Editing an antibody Fv against the SEA domain of mouse uromodulin-like 1

The starting antibody covered a face of the mouse uromodulin-like 1 SEA domain where helices lie beside a strand and a short loop, exposing aromatic rings among several arginines.

Target: DAQVFQVTIRIMDRNLTEQILDCSSGEFWNFSRQLFHEVQNSFPQAISDLYRQGRLRMQIVSLQAGSLVVTLRLTLQDPDFSVGVHTLTPMLPVLSVSNVFQVDQQRTFVQDWDE

Starting Fv: VH: QVQLQQSGPRLVRPSQTLSLTCAISGDSVSSTGASWSWIRQSPSRGLEWLGRTFYFLKWRDDYAVSVKSRITVNPDTSRNQFTLQLNSVTPEDTALYYCARLDGFIYESGSYFDYWGQGTLVTVSS VL: QSALTQPASVSGSPGQSITISCTGTSSDVGGFELVSWYQQHPDKAPKVLLYEVSIRPSGVSSRFSGSKSGNTASLTISGLQAEDQADYHCSSIISPTNTVFGGGTKLTVL

The predicted pose of the binder on its target:
Amino acid sequence: DAQVFQVTIRIMDRNLTEQILDCSSGEFWNFSRQLFHEVQNSFPQAISDLYRQGRLRMQIVSLQAGSLVVTLRLTLQDPDFSVGVHTLTPMLPVLSVSNVFQVDQQRTFVQDWDE
Amino acid sequence: QVQLQQSGPRLVRPSQTLSLTCAISGDSVSSTGASWSWIRQSPSRGLEWLGRTFYFLKWRDDYAVSVKSRITVNPDTSRNQFTLQLNSVTPEDTALYYCARLDGFIYESGSYFDYWGQGTLVTVSS
Amino acid sequence: QSALTQPASVSGSPGQSITISCTGTSSDVGGFELVSWYQQHPDKAPKVLLYEVSIRPSGVSSRFSGSKSGNTASLTISGLQAEDQADYHCSSIISPTNTVFGGGTKLTVL
């Protein structure tokens, strides 16, 4: 079975715009590429390894107002070790010090995916 | 298992409209997380992406610049399929046409065409 | 519109390693992280071997590996086997509206 987690990130130096909601736009493209890069760089080593093995998928599932609130869905296939929310929470302080995004630490969190 | 089954005529006259259909099983054409493309292949041009349709908050389409004035890709949710219409064809449109699913399109960190139809060789000649 | 450049053909003997190159332009730099490789046997649809330069989807042999240096991505096939004889295509997603393919490389196993 796949394990699925939600990562919610509040980004204070971005806004919800028509262009960023248009996933065919250059604005969405540049934002999403930067976001994926920053999130990948924030992974603990064991999670990074799963990503490079093709066993972790990362998807933007919503963009909401509140400066900009991003919801990511992380799907893990058949990890060789126990994975839970605690395995992922070390990524949060790394995201909080990003040079690309001003992340609101108090509104950025990981939880189990709730159907 | 996702499967893509193509249908449509194999011979089209110049200036007419090429129409192809791709029926989907094992997934939904409206499934958020995938996009539905047409790609063609010819000896002179190799593989060439033509366009796509997908649902994300609303129906969307994107078309390659080279065919943008002549192409339409439409979803059909009631039949769970999508179609290609290419207007005003010339012999240069003769090619093997594929439909394909792109899993994870641009809202996912990595994407590739994971399921392809069987291919339809379309000849444009009088 | 500039396709990705691949050699037209390569050949190798069983057991050898071969490498197929895929070269883009400087305008492809950001999008070249989204390079995929497809294998296509005669009369068959392409099948993905690698995505995001080097990631193998489930079920793809570890004999296939990928790398990138500058504007050139490479597919390496180790331990060459007769069934590897096929066409190989690279592709890149450059922007939301611009997905490009290389011209294809015919691999002959001698």
């Amino acid at each position: 079975d796949a394990q699925v987690f939600q990562v919610t990130i509040r980004i204070m130096d971005r806004n919800l715009t028509e262009q960023i909601l248009d996933c065919s736009s250059g604005e969405f493209w540049n934002f999403s590429r930067q976001l994926f890069h920053e999130v990948q760089n924030s992974f603990p080593q064991a999670i990074s390894d799963l990503y490079r093995q093709g066993r972790l998928r990362m998807q933007i599932v919503s963009l909401q107002a509140g400066s900009l609130v991003v919801t990511l869905r992380l799907t893990l296939q058949d990890p060789d070790f126990s994975v839970g929310v605690h395995t992922l929470t070390p990524m949060l302080p790394v995201l909080s010090v990003s040079n690309v995004f001003q992340v609101d630490q108090q509104r950025t969190f990981v939880q189990d995916w709730d159907e | 298992q996702v499967q893509l089954q193509q249908s449509g005529p194999r011979l089209v006259r110049p200036s007419q409209t090429l129409s192809l259909t791709c029926a989907i099983s094992g997934d939904s054409v409206s499934s958020t997380g995938a996009s539905w493309s047409w790609i063609r292949q010819s000896p002179s041009r190799g593989l060439e992406w033509l366009g796509r349709t997908f649902y994300f908050l609303k129906w969307r389409d994107d078309y390659a610049v080279s065919v943008k004035s002549r192409i339409t890709v439409n979803p059909d949710t009631s039949r769970n399929q999508f179609t290609l219409q290419l207007n005003s064809v010339t012999p240069e449109d003769t090619a093997l046409y594929y439909c394909a699913r792109l899993d994870g399109f641009i809202y996912e960190s990595g994407s590739y065409f994971d399921y392809w139809g069987q291919g339809t060789l379309v000849t444009v000649s009088s | 519109q500039s396709a990705l450049t691949q050699p037209a053909s390569v050949s190798g003997s069983p057991g050898q390693s071969i490498t197929i190159s895929c070269t883009g332009t400087s305008s492809d730099v950001g999008g070249f992280e989204l390079v995929s490789w497809y294998q296509q046997h005669p009369d068959k649809a392409p099948k993905v071997l690698l995505y995001e330069v080097s990631i193998r989807p489930s079920g793809v042999s570890s004999r296939f590996s990928g790398s990138k240096s500058g504007n050139t991505a490479s597919l390496t096939i180790s331990g060459l086997q007769a069934e590897d004889q096929a066409d190989y295509h690279c592709s890149s997603i450059i922007s939301p509206t611009n997905t490009v393919f290389g011209g294809g490389t015919k691999l002959t196993v001698l």

All structures and changes in binding described here were computed, not measured. Numbering is sequential along each chain. Binder residues are marked heavy or light, and unmarked residues are the target's. The starting Fv served as the current lead until a variant displaced it.

1. Heavy p.Gly33Leu added a side chain at a CDR-H1 position with no stable target contact. The predicted effect was neutral, and the edit was set aside. The leucine reached Arg73, but heavy Tyr107 lost its backbone hydrogen bond to Ile60, perhaps cancelling the gain.

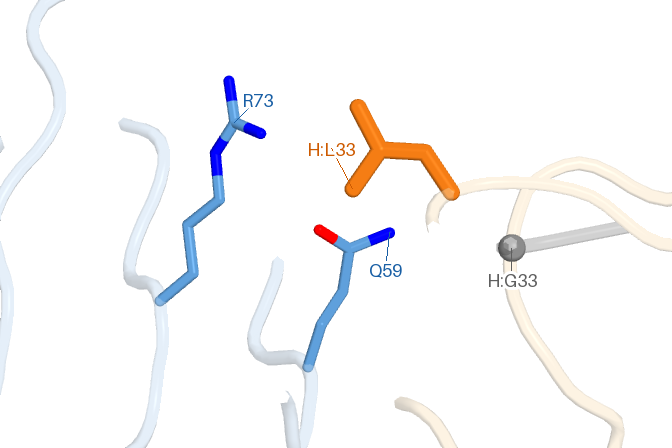
Heavy p.Gly33Leu, with the old residue gray, the new one orange, and target Gln59 and Arg73 blue. These views use one predicted model apiece and draw its polar contacts as dashes; the text goes by what most predictions agree on, which may be fewer bonds.

2. Heavy p.Gly33Leu/p.Ile106Val/p.Glu108Trp came with light p.Ser95Gly. In CDR-H3, the isoleucine had touched Cys23, Phe28 and Trp29, and the glutamate had paired with Arg57; the light serine only grazed Trp29. By the model, binding was about as likely as before, so the current lead stayed. The Fv shifted, setting heavy Trp108 against Phe28, Trp29, Ser32 and Phe36, possibly an even trade for the salt bridge.

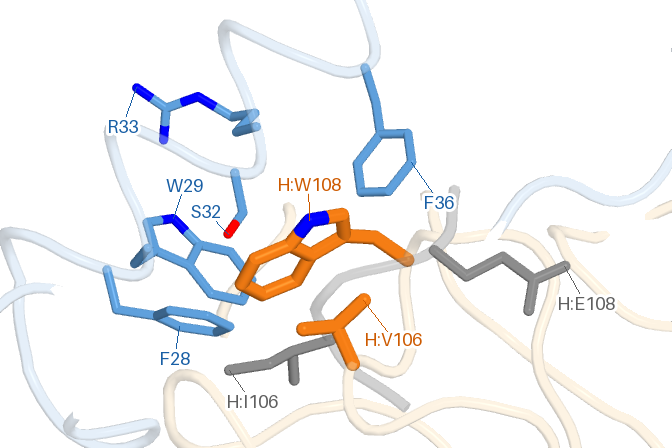
Heavy p.Ile106Val/p.Glu108Trp near Phe28, Trp29 and Phe36, with the old binder overlaid on the new pose.

3. Heavy p.Ser31Asn/p.Ile106Phe/p.Ser109Gly was combined with light p.Leu34Ala. Heavy Ser31 had no regular partner, but heavy Ile106 and light Leu34 lay against Trp29, and heavy Ser109 hydrogen-bonded to Tyr51 and Met58. The set was predicted to be very harmful. No reliable pose emerged, perhaps because several supports changed at once.

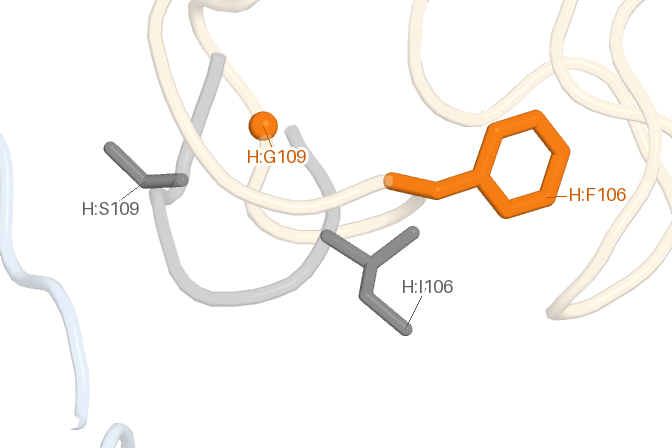
Heavy p.Ile106Phe/p.Ser109Gly, with the old binder overlaid on the new pose.

4. Light p.Ile93Leu moved the branch point of a CDR-L3 side chain resting on Trp29. This was expected to hurt. The leucine still met Trp29, but heavy Ser109 and light Leu34 lost Arg33, suggesting that the new shape disturbed nearby packing.

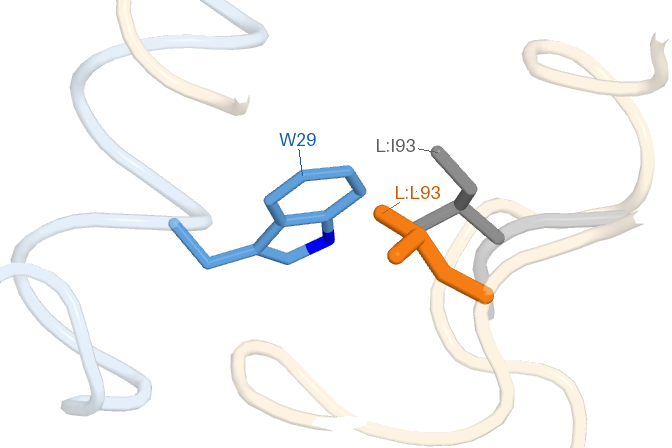
Light p.Ile93Leu beside Trp29.

5. Heavy p.Gly33Leu/p.Glu108Trp was paired with light p.Gly30Glu/p.Ser95Gly. Of the old residues, only heavy Glu108 had been firmly engaged, with Arg33, Arg57 and Gln59. The variant was predicted to bind more tightly and became the current lead. In a shifted pose, heavy Trp108 lay against Trp29, Ser32, Arg33 and Phe36 and hydrogen-bonded to the Trp29 backbone. Heavy Leu33 met Gln59 and Arg73, while light Glu30 hydrogen-bonded to Trp29. Fuller coverage of the helix plausibly helped, though this trial isolated no edit.

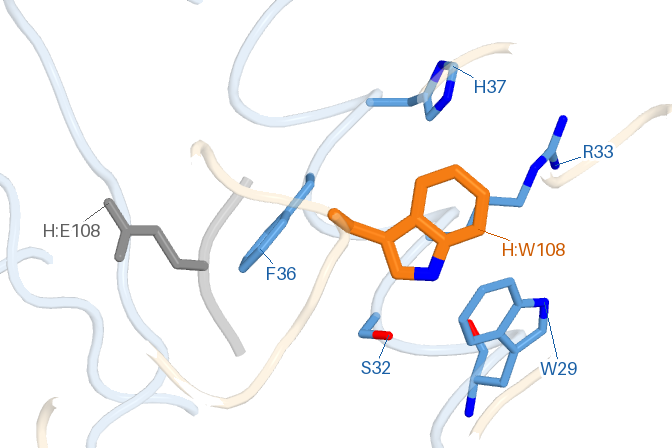
Heavy p.Glu108Trp near Trp29, Arg33 and Phe36, with the old binder overlaid on the new pose.

6. Heavy p.Trp108Tyr exchanged the ring lying on Trp29, Ser32, Arg33 and Phe36. It was predicted to be harmless but was not adopted. Tyrosine kept most of the packing and hydrogen-bonded to Arg33, so either polar aromatic seemed to suit the site.

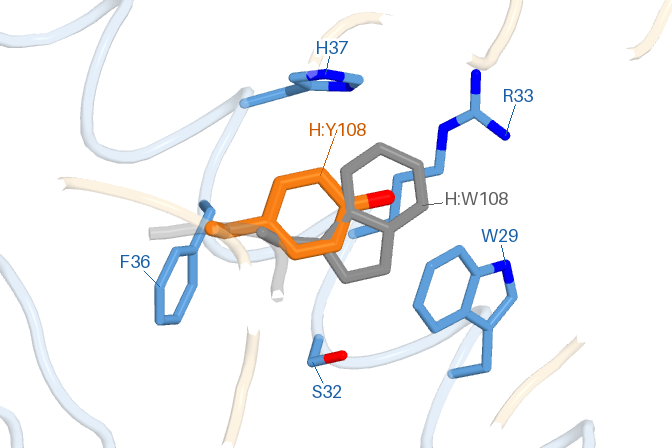
Heavy p.Trp108Tyr with Trp29, Arg33 and Phe36.

7. Heavy p.Ile106Val trimmed a side chain now touching Phe28, Phe36 and Ile60. The predicted effect was positive, and the edit joined the current lead. Valine retained Phe28 and Ile60, and heavy Phe56 gained Ser62; less bulk may have let the loops settle. This design differed from that of trial 2 only by light Glu30, implying that the glutamate also contributed.

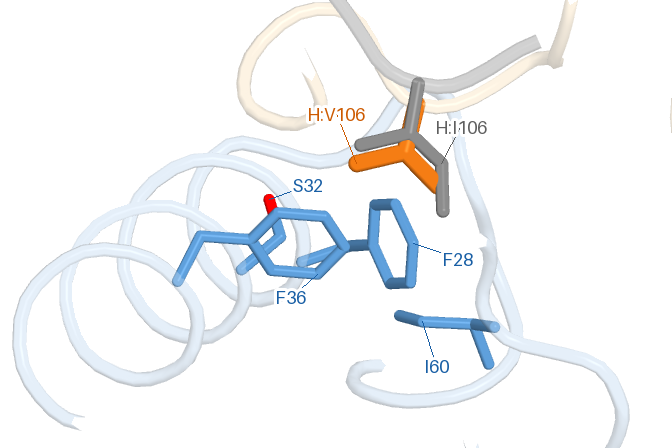
Heavy p.Ile106Val among Phe28, Phe36 and Ile60.

8. Heavy p.Leu57Asn altered a CDR-H2 residue that just brushed Leu21 and Leu63. The model made this variant much less likely to bind. Asparagine contacted Leu21, while heavy Tyr107 and Trp108 each lost an interaction with Trp29. An amide probably suited this greasy patch poorly.

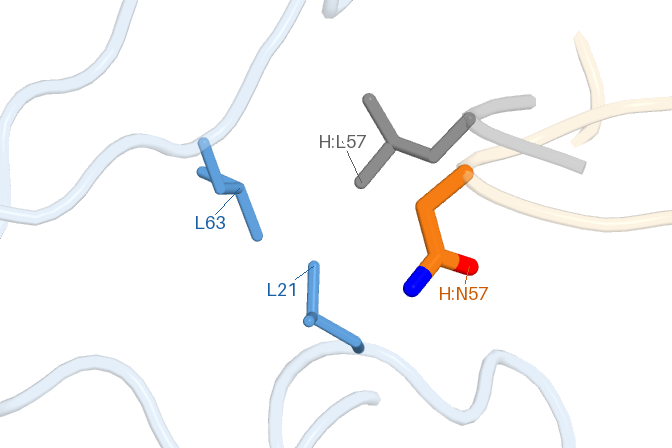
Heavy p.Leu57Asn near Leu21 and Leu63.

9. Heavy p.Phe56Arg/p.Gly110Asn/p.Ser111Asn accompanied light p.Pro96Ile. The phenylalanine had covered Cys23, Ile60, Ser62 and Leu63, the glycine and serine had adjoined Arg57, and the proline had touched Ser24, Ser25 and Trp29. The predicted effect was strongly negative. The Fv could not be placed with confidence; putting charge on a hydrophobic patch was one possible cause.

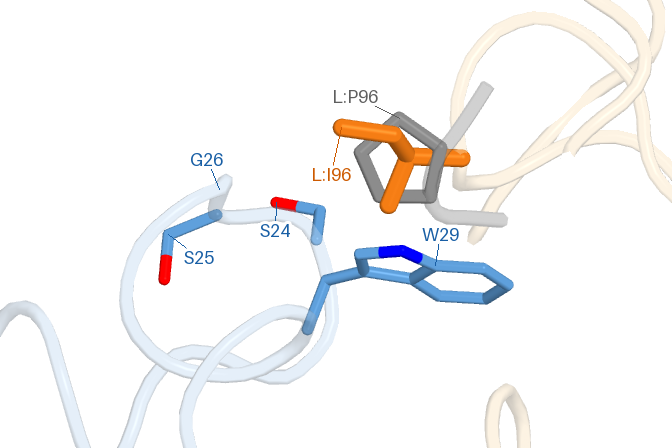
Light p.Pro96Ile with Ser24, Ser25 and Trp29.

10. Heavy p.Ser109Phe enlarged a residue touching Phe36. It was expected neither to help nor to hurt, and serine stayed. The ring met Arg33 and Phe36, but heavy Val106 lost Phe28, so packing seemed merely redistributed.

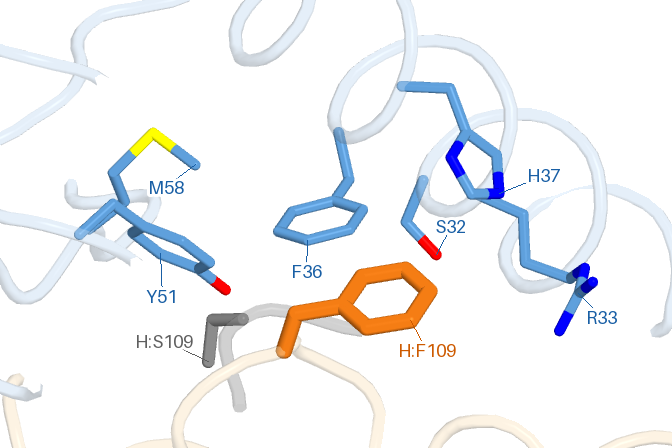
Heavy p.Ser109Phe near Arg33, Phe36 and Tyr51.

11. Light p.Pro96Gln replaced the CDR-L3 proline lying on Ser24, Ser25 and Trp29. Predicted to be helpful, it was carried into the current lead. Glutamine kept only Trp29, so the contacts did not explain the gain.

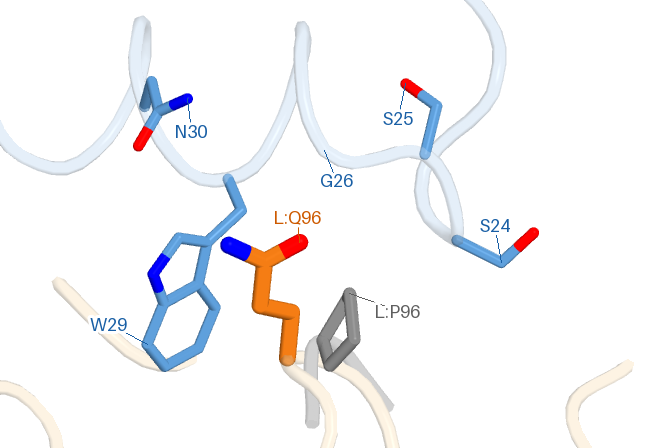
Light p.Pro96Gln beside Ser24, Ser25 and Trp29.

12. Heavy p.Leu33Arg changed the residue packed against Gln59 and Arg73. The variant was predicted to bind far more weakly. The backbone hydrogen bond to Gln59 survived, but the new positive charge sat close to Arg73, making repulsion the likely reason.

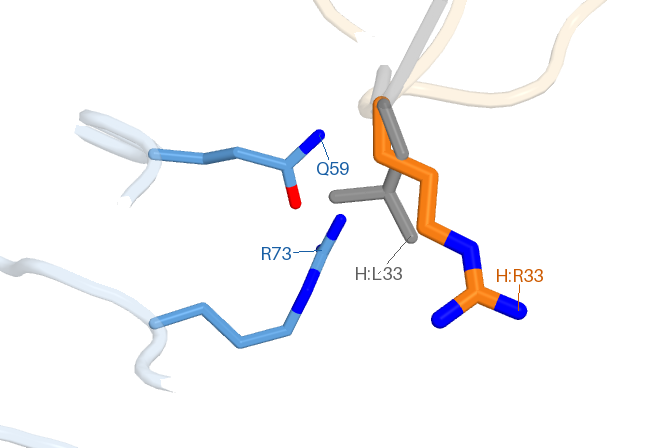
Heavy p.Leu33Arg with Gln59 and Arg73.

13. Light p.Ile55Met lengthened a CDR-L2 side chain resting on Tyr51. This was expected to hurt badly. Methionine reached both Tyr51 and Arg52, yet heavy Val106 lost Ile60 and heavy Trp108 lost its hydrogen bond. Extra reach here may have unseated CDR-H3.

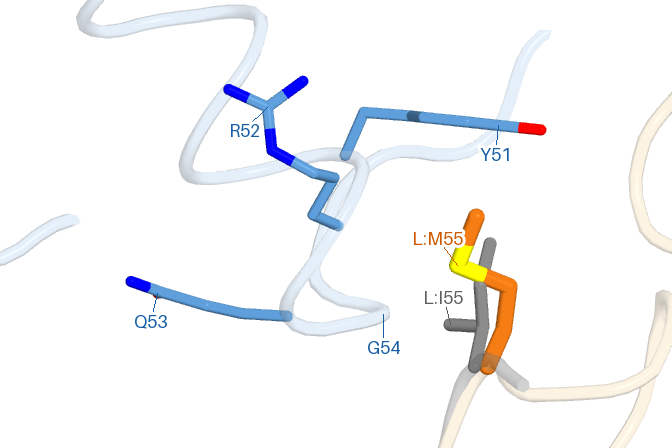
Light p.Ile55Met beside Tyr51 and Arg52.

14. Heavy p.Leu33Gly/p.Val106Asp/p.Ser109Pro came with light p.Gln96Pro. The leucine had touched Gln59 and Arg73, the valine Phe28 and Ile60, the serine Phe36, and the glutamine Trp29. Binding became much less likely, by the model. Heavy Pro109 met Phe36 and Met58, but heavy Asp106 only skimmed Trp29. A carboxylate probably disfavored the valine's hydrophobic site, although the other edits, including the reversal of trial 11, could share the blame.

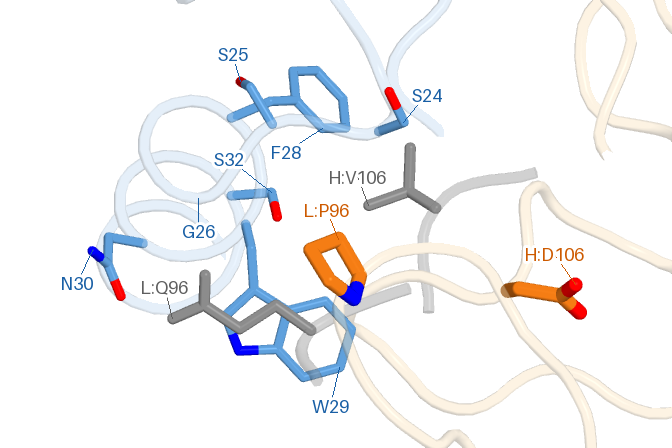
Light p.Gln96Pro and heavy p.Val106Asp near Ser24, Phe28 and Trp29.

15. Light p.Ile93Met revisited the isoleucine on Trp29. Its predicted effect was large and negative. Methionine kept that contact, but heavy Leu33 no longer packed against Gln59, nor heavy Phe56 against Ile60. Together with trial 4, this suggested that isoleucine's beta-branched shape helped set the Fv's position.

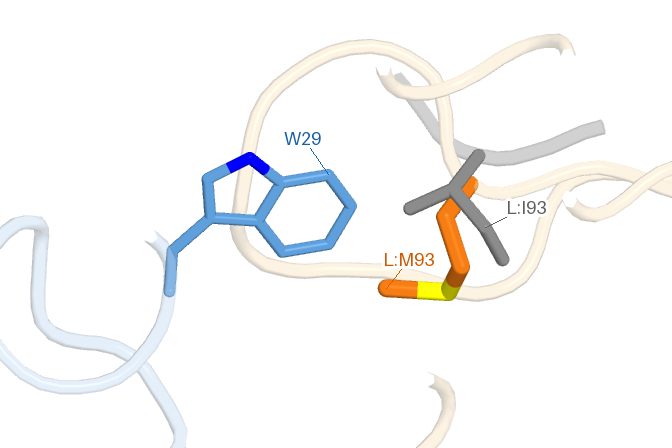
Light p.Ile93Met next to Trp29.

16. Heavy p.Leu33Gly/p.Val106Asp was joined by light p.Glu33Pro/p.Ile55Leu. The heavy pair had covered Gln59, Arg73, Phe28 and Ile60; light Glu33 had hydrogen-bonded to His37, and light Ile55 had touched Tyr51. Much weaker binding was predicted. There was no trustworthy pose from which to assign a cause.

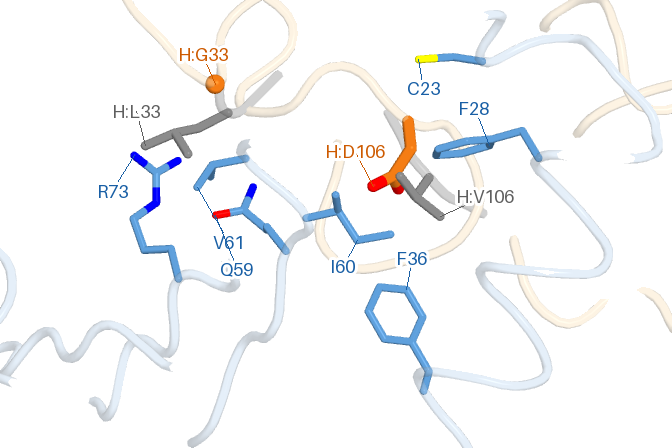
Heavy p.Leu33Gly/p.Val106Asp with Phe28, Gln59, Ile60 and Arg73.

17. Heavy p.Phe105Trp/p.Gly110Tyr was tried with light p.Glu52His/p.Ile55Met. The phenylalanine had touched Cys23, the glycine backbone Arg57, and both light residues Tyr51. The combination was predicted to be severely harmful. Both new heavy rings found contacts, but light His52 lacked the glutamate's hydrogen bond to Tyr51, and heavy Arg101 approached Arg57. The methionine, unfavorable alone, might have sufficed to explain the result.

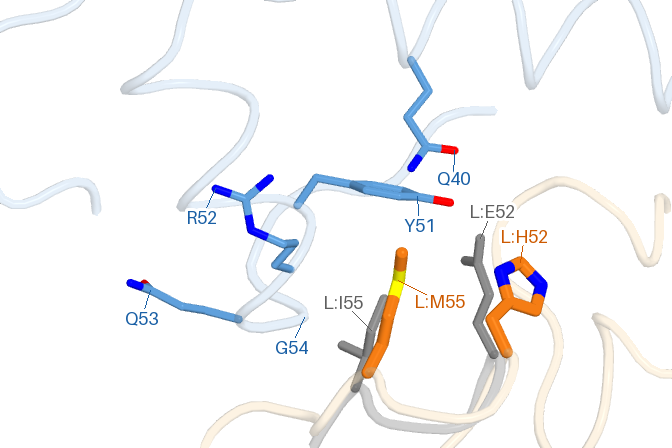
Light p.Glu52His/p.Ile55Met near Gln40, Tyr51 and Arg52.

18. Heavy p.Val106Leu/p.Trp108Ile went with light p.Glu52Gln/p.Ile55Asp. The heavy pair had spanned Phe28, Trp29, Phe36 and Ile60, while the light pair held Tyr51. These edits were expected to hurt greatly. The pose was unresolved, plausibly because aromatic packing and the grip on Tyr51 were disturbed together.

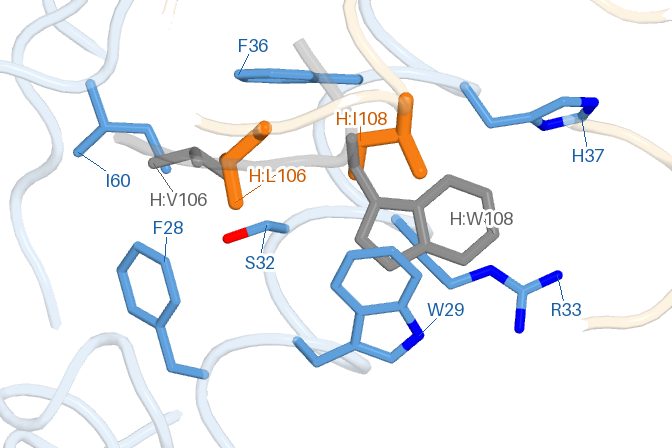
Heavy p.Val106Leu/p.Trp108Ile among Phe28, Trp29, Phe36 and Ile60.

19. Heavy p.Leu33Gly/p.Asp103Glu/p.Val106Phe was combined with light p.Gln96Pro. The aspartate had formed a salt bridge with Arg57; the leucine had touched Gln59 and Arg73, the valine Phe28 and Ile60, and the glutamine Trp29. The variant was predicted to bind much more weakly. Heavy Glu103 kept the bridge and heavy Phe106 packed broadly, but light Glu30 lost its hydrogen bond to Trp29. Crowding, the two reversions, or both may have been responsible.

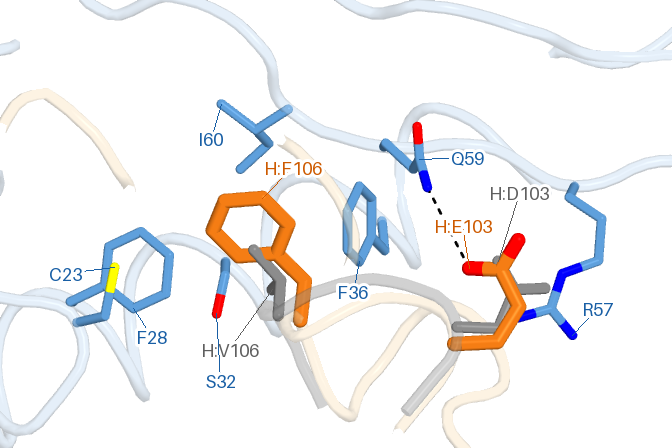
Heavy p.Asp103Glu/p.Val106Phe with Phe28, Phe36, Arg57 and Ile60.

The best design came from trial 11 and carried heavy p.Gly33Leu/p.Ile106Val/p.Glu108Trp and light p.Gly30Glu/p.Ser95Gly/p.Pro96Gln. It had a confidently modelled interface and was predicted to bind far more tightly than the starting Fv.

Final Fv: VH: QVQLQQSGPRLVRPSQTLSLTCAISGDSVSSTLASWSWIRQSPSRGLEWLGRTFYFLKWRDDYAVSVKSRITVNPDTSRNQFTLQLNSVTPEDTALYYCARLDGFVYWSGSYFDYWGQGTLVTVSS VL: QSALTQPASVSGSPGQSITISCTGTSSDVEGFELVSWYQQHPDKAPKVLLYEVSIRPSGVSSRFSGSKSGNTASLTISGLQAEDQADYHCSSIIGQTNTVFGGGTKLTVL

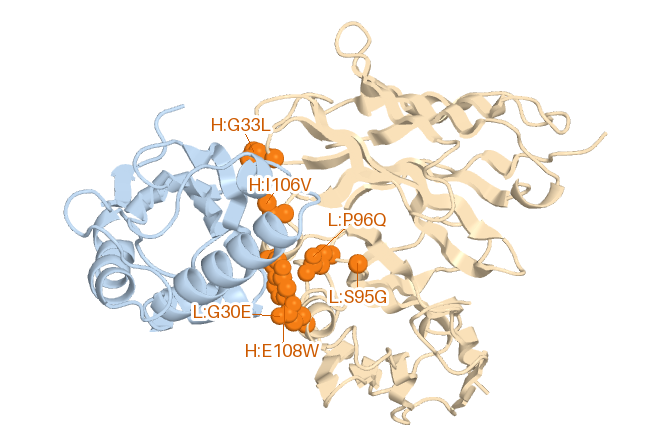
The final complex, with the target pale blue, the binder pale orange, and side chains that differ from the start as orange spheres.

The predictions favored a binder built around the helix bearing Phe28, Trp29 and Phe36, with tryptophan or tyrosine at heavy 108 and a compact valine at heavy 106. Around Trp29, they preferred isoleucine at light 93, glutamine over proline at light 96, and glutamate at light 30, which also paired with Arg33. On the flanks, hydrophobic heavy Phe56 and Leu57 faced the Leu63 patch, heavy Leu33 lay against Arg73, heavy Asp103 paired with Arg57, and light Glu52 and Ile55 held Tyr51.

Single edits argued against positive charge at heavy 33, asparagine at heavy 57, methionine at light 55, and leucine or methionine at light 93. Aspartate and larger hydrophobes at heavy 106 appeared only in unfavorable combinations, making that warning less certain. Overall, the predictions favored matching shape and charge over simply adding contacts.